User: The target is a DNA mismatch repair protein, or possibly one domain of it, from an unclassified Caudoviricetes virus. The binder is a nanobody, numbered sequentially.

Target: MDIRSKVFETVENAVNNDKRYNEYFIIVRGDGFYYVVGKDAITLRLILDLNSCKDMVSFASDKLDEILSKIIRNGFRVAIIPIK

Starting nanobody: QVQLQESGGGLVQAGGSLRLSCAASGYTFSIYLMGWYRQAPGKEREFVAAIFSSGILVYADSVKGRFTISRDNAKNTVYLQMNSLKPEDTAVYYCAALTLDEIWEYYWGQGTQVTVSS

Predicted structure:
Amino acid sequence: MDIRSKVFETVENAVNNDKRYNEYFIIVRGDGFYYVVGKDAITLRLILDLNSCKDMVSFASDKLDEILSKIIRNGFRVAIIPIK
Amino acid sequence: QVQLQESGGGLVQAGGSLRLSCAASGYTFSIYLMGWYRQAPGKEREFVAAIFSSGILVYADSVKGRFTISRDNAKNTVYLQMNSLKPEDTAVYYCAALTLDEIWEYYWGQGTQVTVSS
């Protein structure tokens, strides 16, 4: 299963198992990278002023502080969950 | 498990100052950031300020220049110095910690009331 499918499935399973995730901006932790999908990816592209229309954003783990600070500053509460 | 205990809230006149403290205990080695959120009655909890383990500071625009977050690593304690307080700052202030465990979630304190009178 490719990484995109794993990330989407991880988020879908998390939301289905605990509806509190509907209140969070969800980041998926992989090996060396973090991933954001769906509506949260669209939001993140707007926050980062990116021109892509892709429904997944990835970033290296050394960028987490920078990117998370921008997400939090924009009023989002964050959950970070491991990829399955 | 991380437990958070806030203190320092109270009643203050507009233009005054308060200093909030939040002491963390338990498995504090996993804390990635600590910070403050606030909630006025009937409103959603909103971000105020945070300090990352790396030392990066983040503030909501509404408090920038008036509030200062700082940390005492020896005590696992975070402080929020609130200056030039306004009635709009009236809320329950919650300490929050985000950990580096398997699933990253906020741990919350019980809250401390801050009331700013005009």

Where does it sit?

Model: It covers a target helix bearing Leu64, Asp65, Leu68, Ser69, Ile72 and Arg73, while CDR3 reaches Arg29 and Ile80 on the strands. All structures and binding outcomes here are computational estimates, and none has been measured.

User: Is the nanobody's S54D mutant predicted to bind worse than the starting design?

Model: Yes, far worse. Ser54 in CDR2 hydrogen-bonds to the target's Asp65, whereas the mutant has no reliable pose. Placing one carboxylate beside another probably causes repulsion.

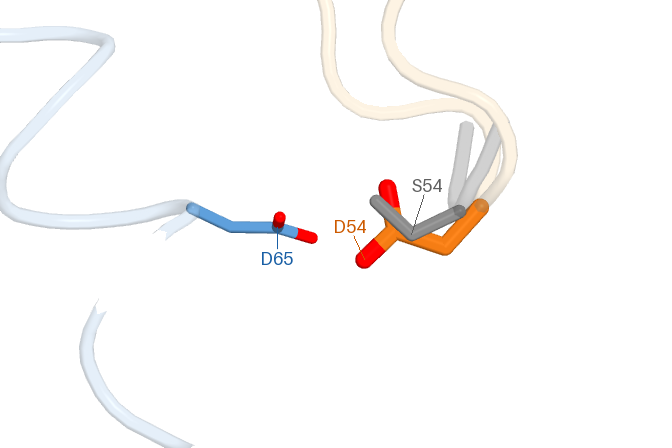
S54D overlaid on the earlier pose near Asp65, with the old side chain gray, the new one orange and target residues blue. Dashes in these pictures mark polar contacts in a single prediction; the text follows the consensus of the predictions, so the two can differ.

User: Does I103T weaken or strengthen the modelled association?

Model: It weakens it. Ile103 in CDR3 only grazes the target's Tyr21, yet the threonine mutant cannot be placed confidently. So slight a contact does not explain the loss.

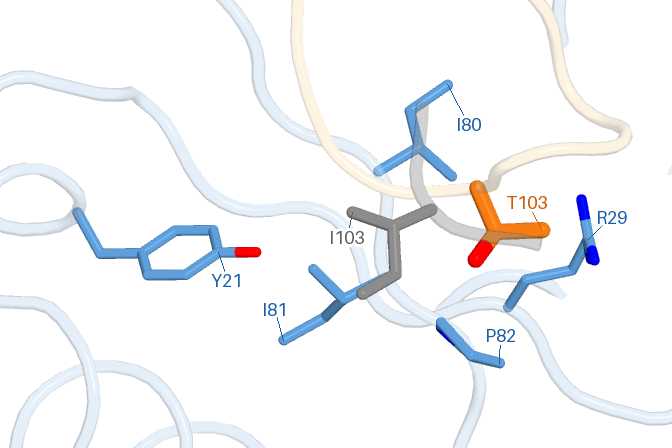
I103T with the target's Tyr21, Arg29 and Ile80.

User: Is Y106W predicted to be beneficial, detrimental or neutral?

Model: Beneficial, and it becomes the incumbent, the best design so far. Tyr106 in CDR3 merely brushes the target's Ile72, Arg77 and Val78. Trp106 hydrogen-bonds to the Val78 backbone, plausibly anchoring the loop to that strand through its indole NH.

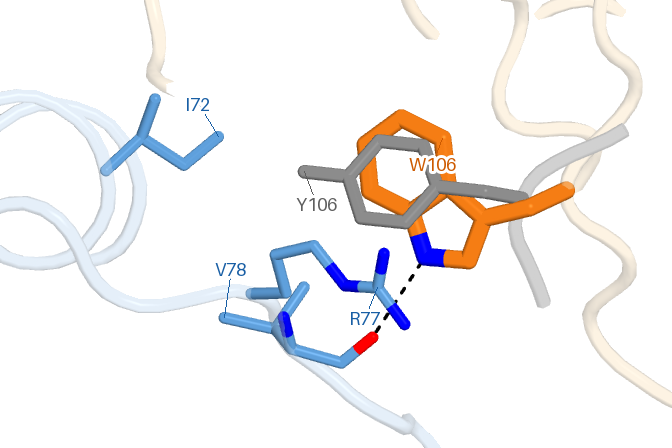
Y106W with the target's Ile72, Arg77 and Val78.

User: Is V58N expected to bind worse than the incumbent?

Model: Yes, much worse. Val58 in CDR2 rests against the target's Ser69 and Arg73, while asparagine yields no dependable pose. This spot seems to prefer nonpolar packing, which arginine's long stem can offer.

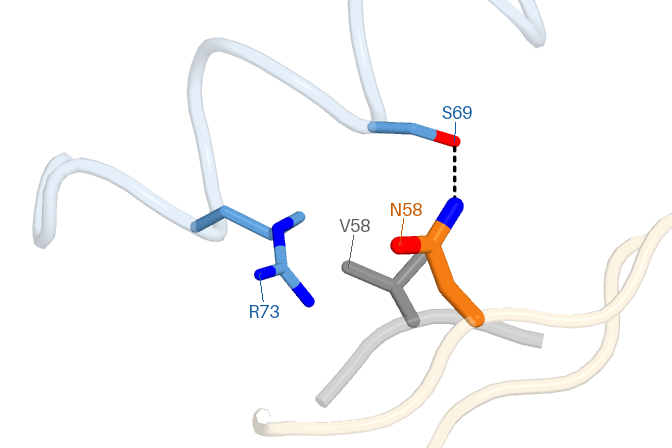
V58N with the target's Ser69 and Arg73.

User: Does Y32F loosen or tighten the predicted association?

Model: It loosens it. Tyr32 in CDR1 lies against the target's Leu64, Asp65 and Leu68, hydrogen-bonding to Asp65's side chain and backbone. Phenylalanine keeps the leucine contacts but lacks the hydroxyl, so the lost bonding is the likely cost.

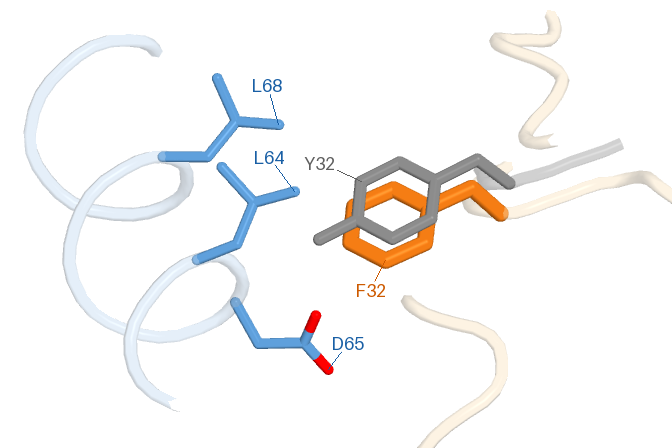
Y32F with the target's Leu64, Asp65 and Leu68.

User: Which label fits the prediction for Y32N?

Model: Neutral, so the incumbent stays. Asn32 gives up the leucine packing but still hydrogen-bonds to the target's Asp65. Taken with phenylalanine, this suggests that a polar partner for Asp65 matters more than a ring.

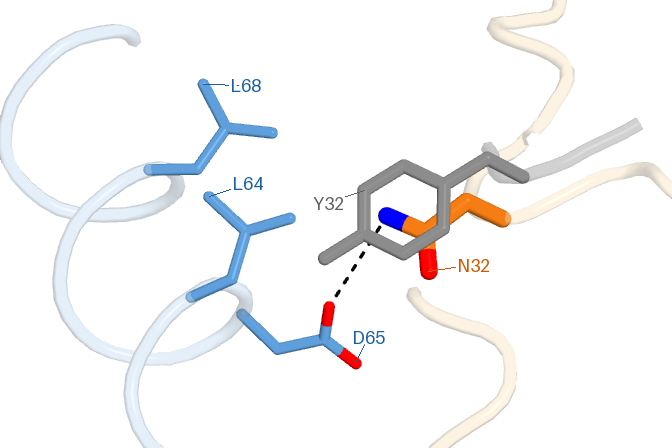
Y32N with the target's Leu64, Asp65 and Leu68.

User: Is L98F a poorer binder than the incumbent in the models?

Model: No, it is far better and takes over. Leu98 in CDR3 hardly reaches the target's Leu68 and Val78, whereas Phe98 packs against Val78 and Ile80, apparently filling a hydrophobic gap. The binder's Trp104 also gains packing with the target's Arg20 and a hydrogen bond to Tyr21, and its Glu105 forms a salt bridge with Arg20. Tyr32 loses its bond to the Asp65 backbone.

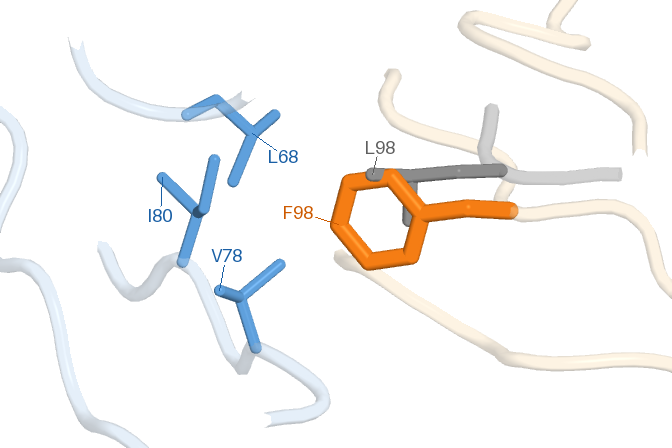
L98F with the target's Leu68, Val78 and Ile80.

User: Do F52Y, S54T and I56M together weaken or strengthen predicted binding?

Model: They weaken it greatly. In CDR2, Tyr52 trades packing on the target's Ser69 for hydrogen bonds to the Asp65 and Ser69 backbone, while Thr54 and Met56 preserve their predecessors' Asp65 contacts. These contacts do not account for the drop, and no substitution can be blamed alone.

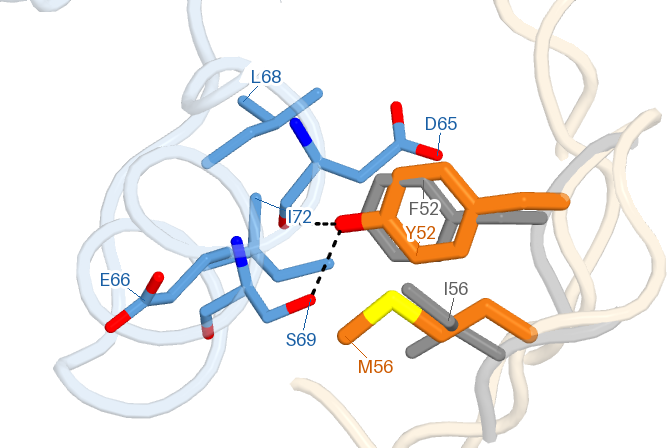
F52Y and I56M with the target's Asp65, Leu68 and Ser69.

User: How would you label the computed effect of the reversion W106Y?

Model: Strongly detrimental. Trp106 now packs against the target's Tyr24 and Arg77 besides bonding to the Val78 backbone, and tyrosine retains only Tyr24. The binder's Phe98 also loses Val78 and its Glu105 loses Arg20, suggesting that the indole steadies the whole loop.

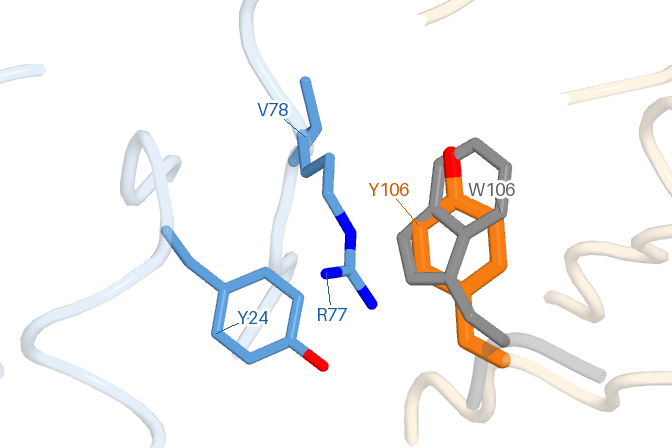
W106Y with the target's Tyr24, Arg77 and Val78.

User: Is W104F predicted to bind worse than the incumbent?

Model: Yes, by a wide margin. Trp104 in CDR3 contacts the target's Arg20, Tyr21, Tyr24, Ala79 and Ile80, with a hydrogen bond to Tyr21. Phe104 reaches only Ile80 and Ile81. The binder's Tyr37, Phe98 and Glu105 lose contacts too, so in this design the smaller ring may let the loop shift.

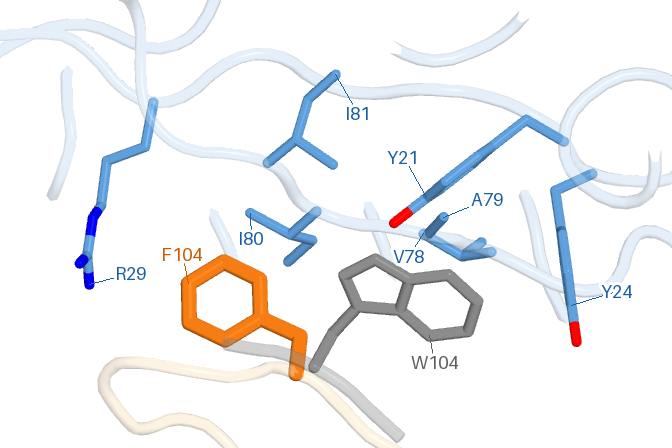
W104F with the target's Tyr21, Tyr24, Ile80 and Ile81.

User: Does E105S weaken or strengthen the computed association?

Model: It weakens it sharply. Glu105 in CDR3 pairs with the target's Arg20, whereas short, uncharged serine just skims Ile80. The binder also loses Tyr37's contact with Arg77 and Asp101's backbone bond to Arg29. The salt bridge probably helps position the loop.

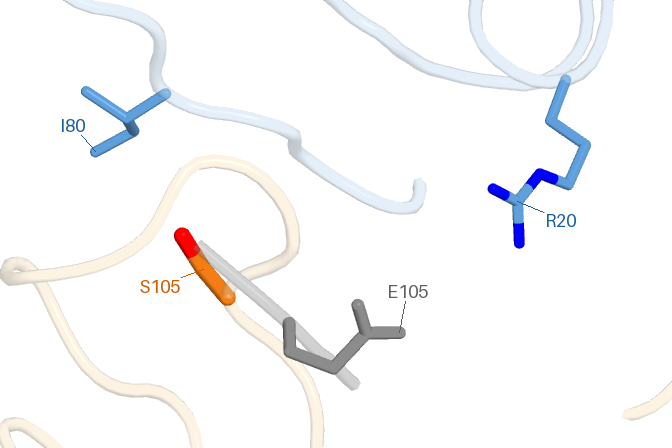
E105S with the target's Arg20 and Ile80.

User: Are Y32K, F52L and V58I together predicted to be beneficial, detrimental or neutral?

Model: Beneficial, making this mutant the incumbent. Lys32 replaces a hydrogen bond to the target's Asp65 with a salt bridge, keeping Leu68 but releasing Leu64. Leu52 retains only Asp65, while Ile58 adds Ile72 to valine's contacts. The binder's Leu33 and Trp106 also gain Ile72. Charge pairing and fuller packing may both help, but the credit belongs to the set.

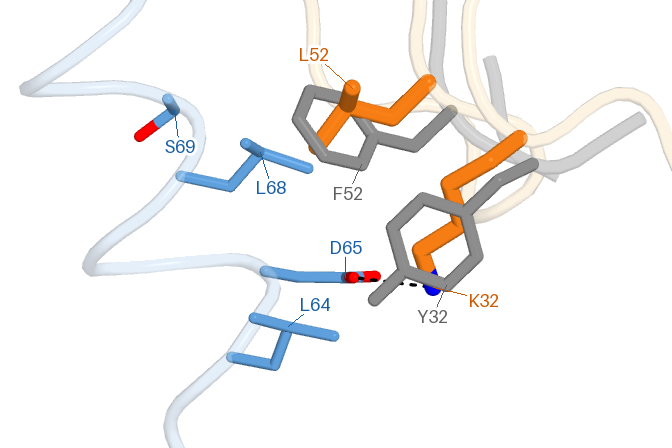
Y32K and F52L with the target's Leu64, Asp65, Leu68 and Ser69.

User: Is the mutant with K32Y, W104Y and W106Y expected to trail the incumbent?

Model: Yes, by far, and its pose is uncertain. It removes the lysine that pairs with the target's Asp65 and the indoles that bond to Tyr21 and Val78. The result fits the earlier cost of W106Y, though the effects cannot be separated.

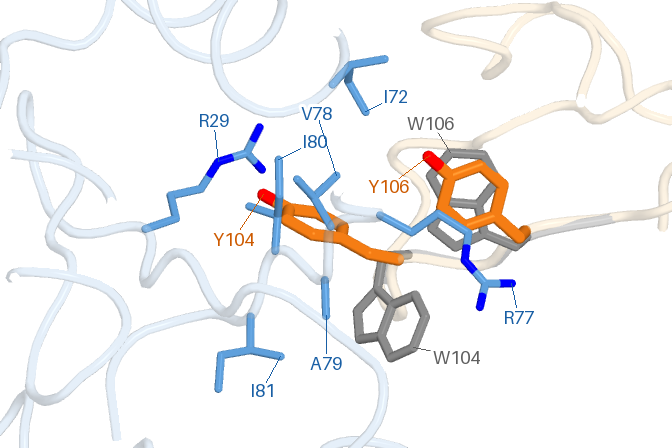
W104Y and W106Y overlaid on the earlier pose near the target's Arg77, Val78 and Ile80.

User: Does W106N weaken or strengthen binding in the models?

Model: It weakens it severely. Asparagine scarcely meets the target's Tyr24 and forfeits Ile72, Arg77 and the Val78 backbone bond. The binder's Trp104 picks up a bond to that backbone, but its Leu33, Tyr37 and Phe98 lose packing. A hydrogen-bond donor without tryptophan's size and shape seems insufficient.

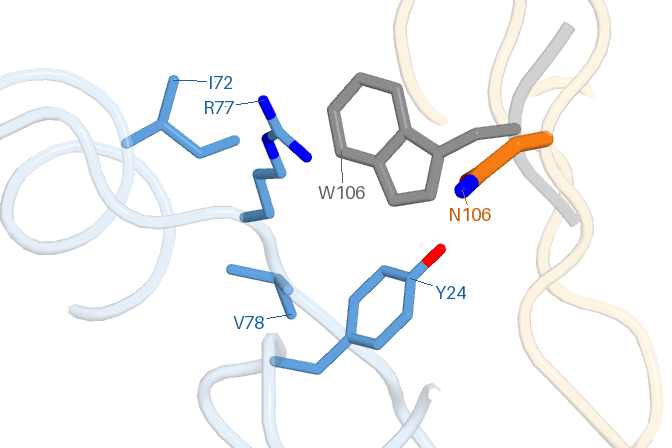
W106N with the target's Tyr24, Ile72, Arg77 and Val78.

User: What label does the prediction give W104F on the current incumbent?

Model: Neutral, so Trp104 stays. Phe104 loses the target's Arg20 and the Tyr21 hydrogen bond, but this time keeps packing against Tyr21, Tyr24, Ala79 and Ile80, and adds Ile81. Phenylalanine apparently suffices when it stays seated, which depends on the rest of the binder.

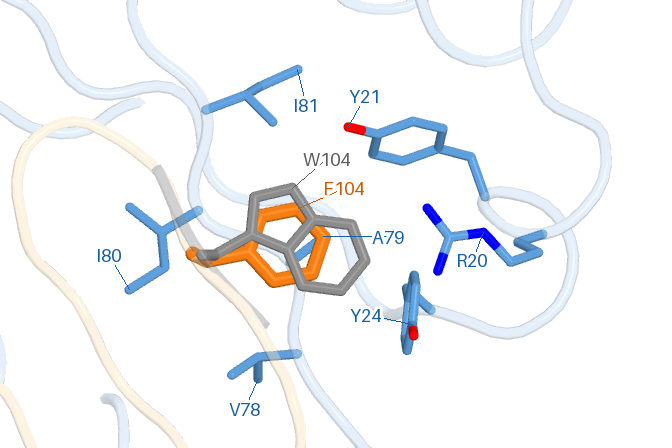
W104F with the target's Tyr21, Tyr24, Ala79 and Ile80.

User: Is L52I predicted to bind worse than the incumbent?

Model: No, about equally, and Leu52 remains. Isoleucine keeps the target's Asp65 and adds Leu68 and Ser69, so extra packing here seems to bring little.

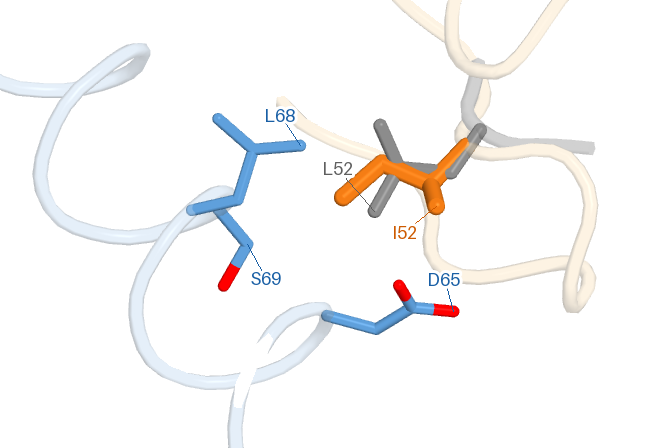
L52I with the target's Asp65, Leu68 and Ser69.

User: Do L100R, E105K and W106Q together weaken or strengthen the expected association?

Model: They weaken it heavily, leaving no trustworthy pose. These CDR3 substitutions remove the leucine against the target's Ile80, the glutamate paired with Arg20 and the tryptophan at Val78. Added positive charge near the target's arginines may also hurt, but no single cause is isolated.

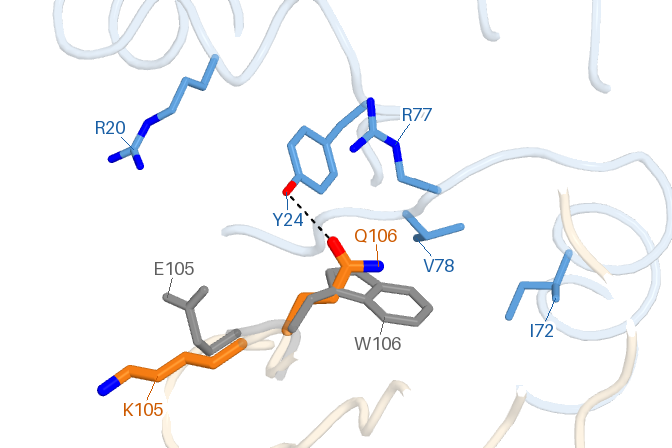
W106Q and E105K with the target's Arg20, Tyr24, Arg77 and Val78.

User: Is the modelled effect of K32F beneficial, detrimental or neutral?

Model: Detrimental. Phe32 packs against the target's Leu64 and Leu68 but cannot replace lysine's salt bridge to Asp65. As with Y32F, leaving that carboxylate without this partner appears costly.

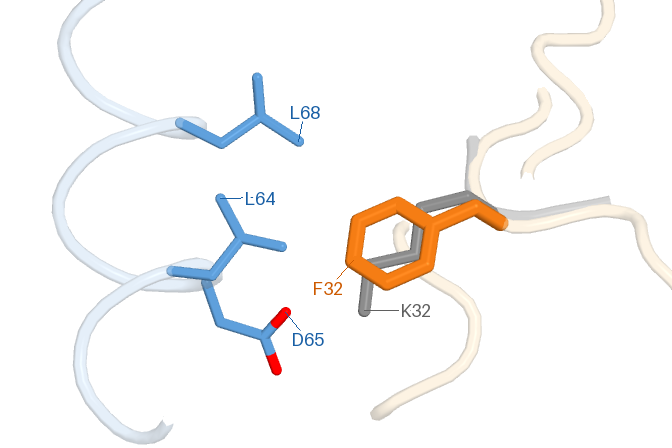
K32F with the target's Leu64, Asp65 and Leu68.

User: Which design is best overall?

Model: The one carrying Y32K, F52L, V58I, L98F and Y106W. It is predicted to bind far better than the start, with a confidently modelled interface.

Final nanobody: QVQLQESGGGLVQAGGSLRLSCAASGYTFSIKLMGWYRQAPGKEREFVAAILSSGILIYADSVKGRFTISRDNAKNTVYLQMNSLKPEDTAVYYCAAFTLDEIWEWYWGQGTQVTVSS

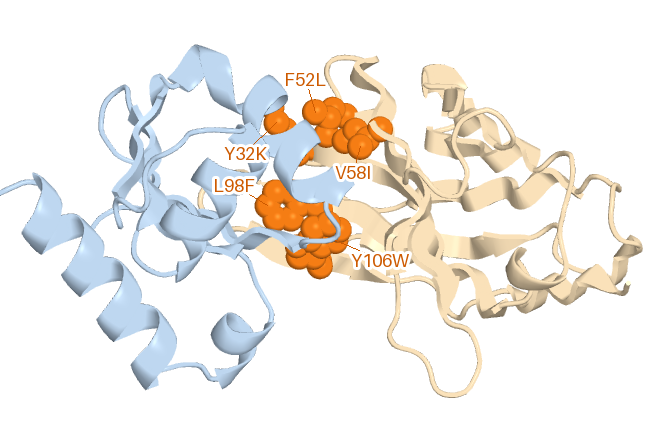
The final complex, with the target pale blue, the binder pale orange and side chains that differ from the start as orange spheres.

User: What does this target want from a binder?

Model: Along the target's strands, the predictions favor large aromatics in CDR3: Phe98 against Val78 and Ile80, and Trp106 bonded to the Val78 backbone. Binder position 104 suits an aromatic beside Tyr21 and Tyr24, with tryptophan more dependable than phenylalanine, and Glu105 supplies the negative charge for Arg20.

On the helix, they favor polar partners for Asp65, namely Ser54 and a donor at binder position 32, such as lysine. Position 58 suits a branched hydrophobic side chain against Ser69 and Arg73, while 52 accepts leucine or isoleucine.

They disfavor aspartate at binder position 54, phenylalanine at 32, asparagine at 58, threonine at 103, serine at 105, and smaller side chains in place of Trp106.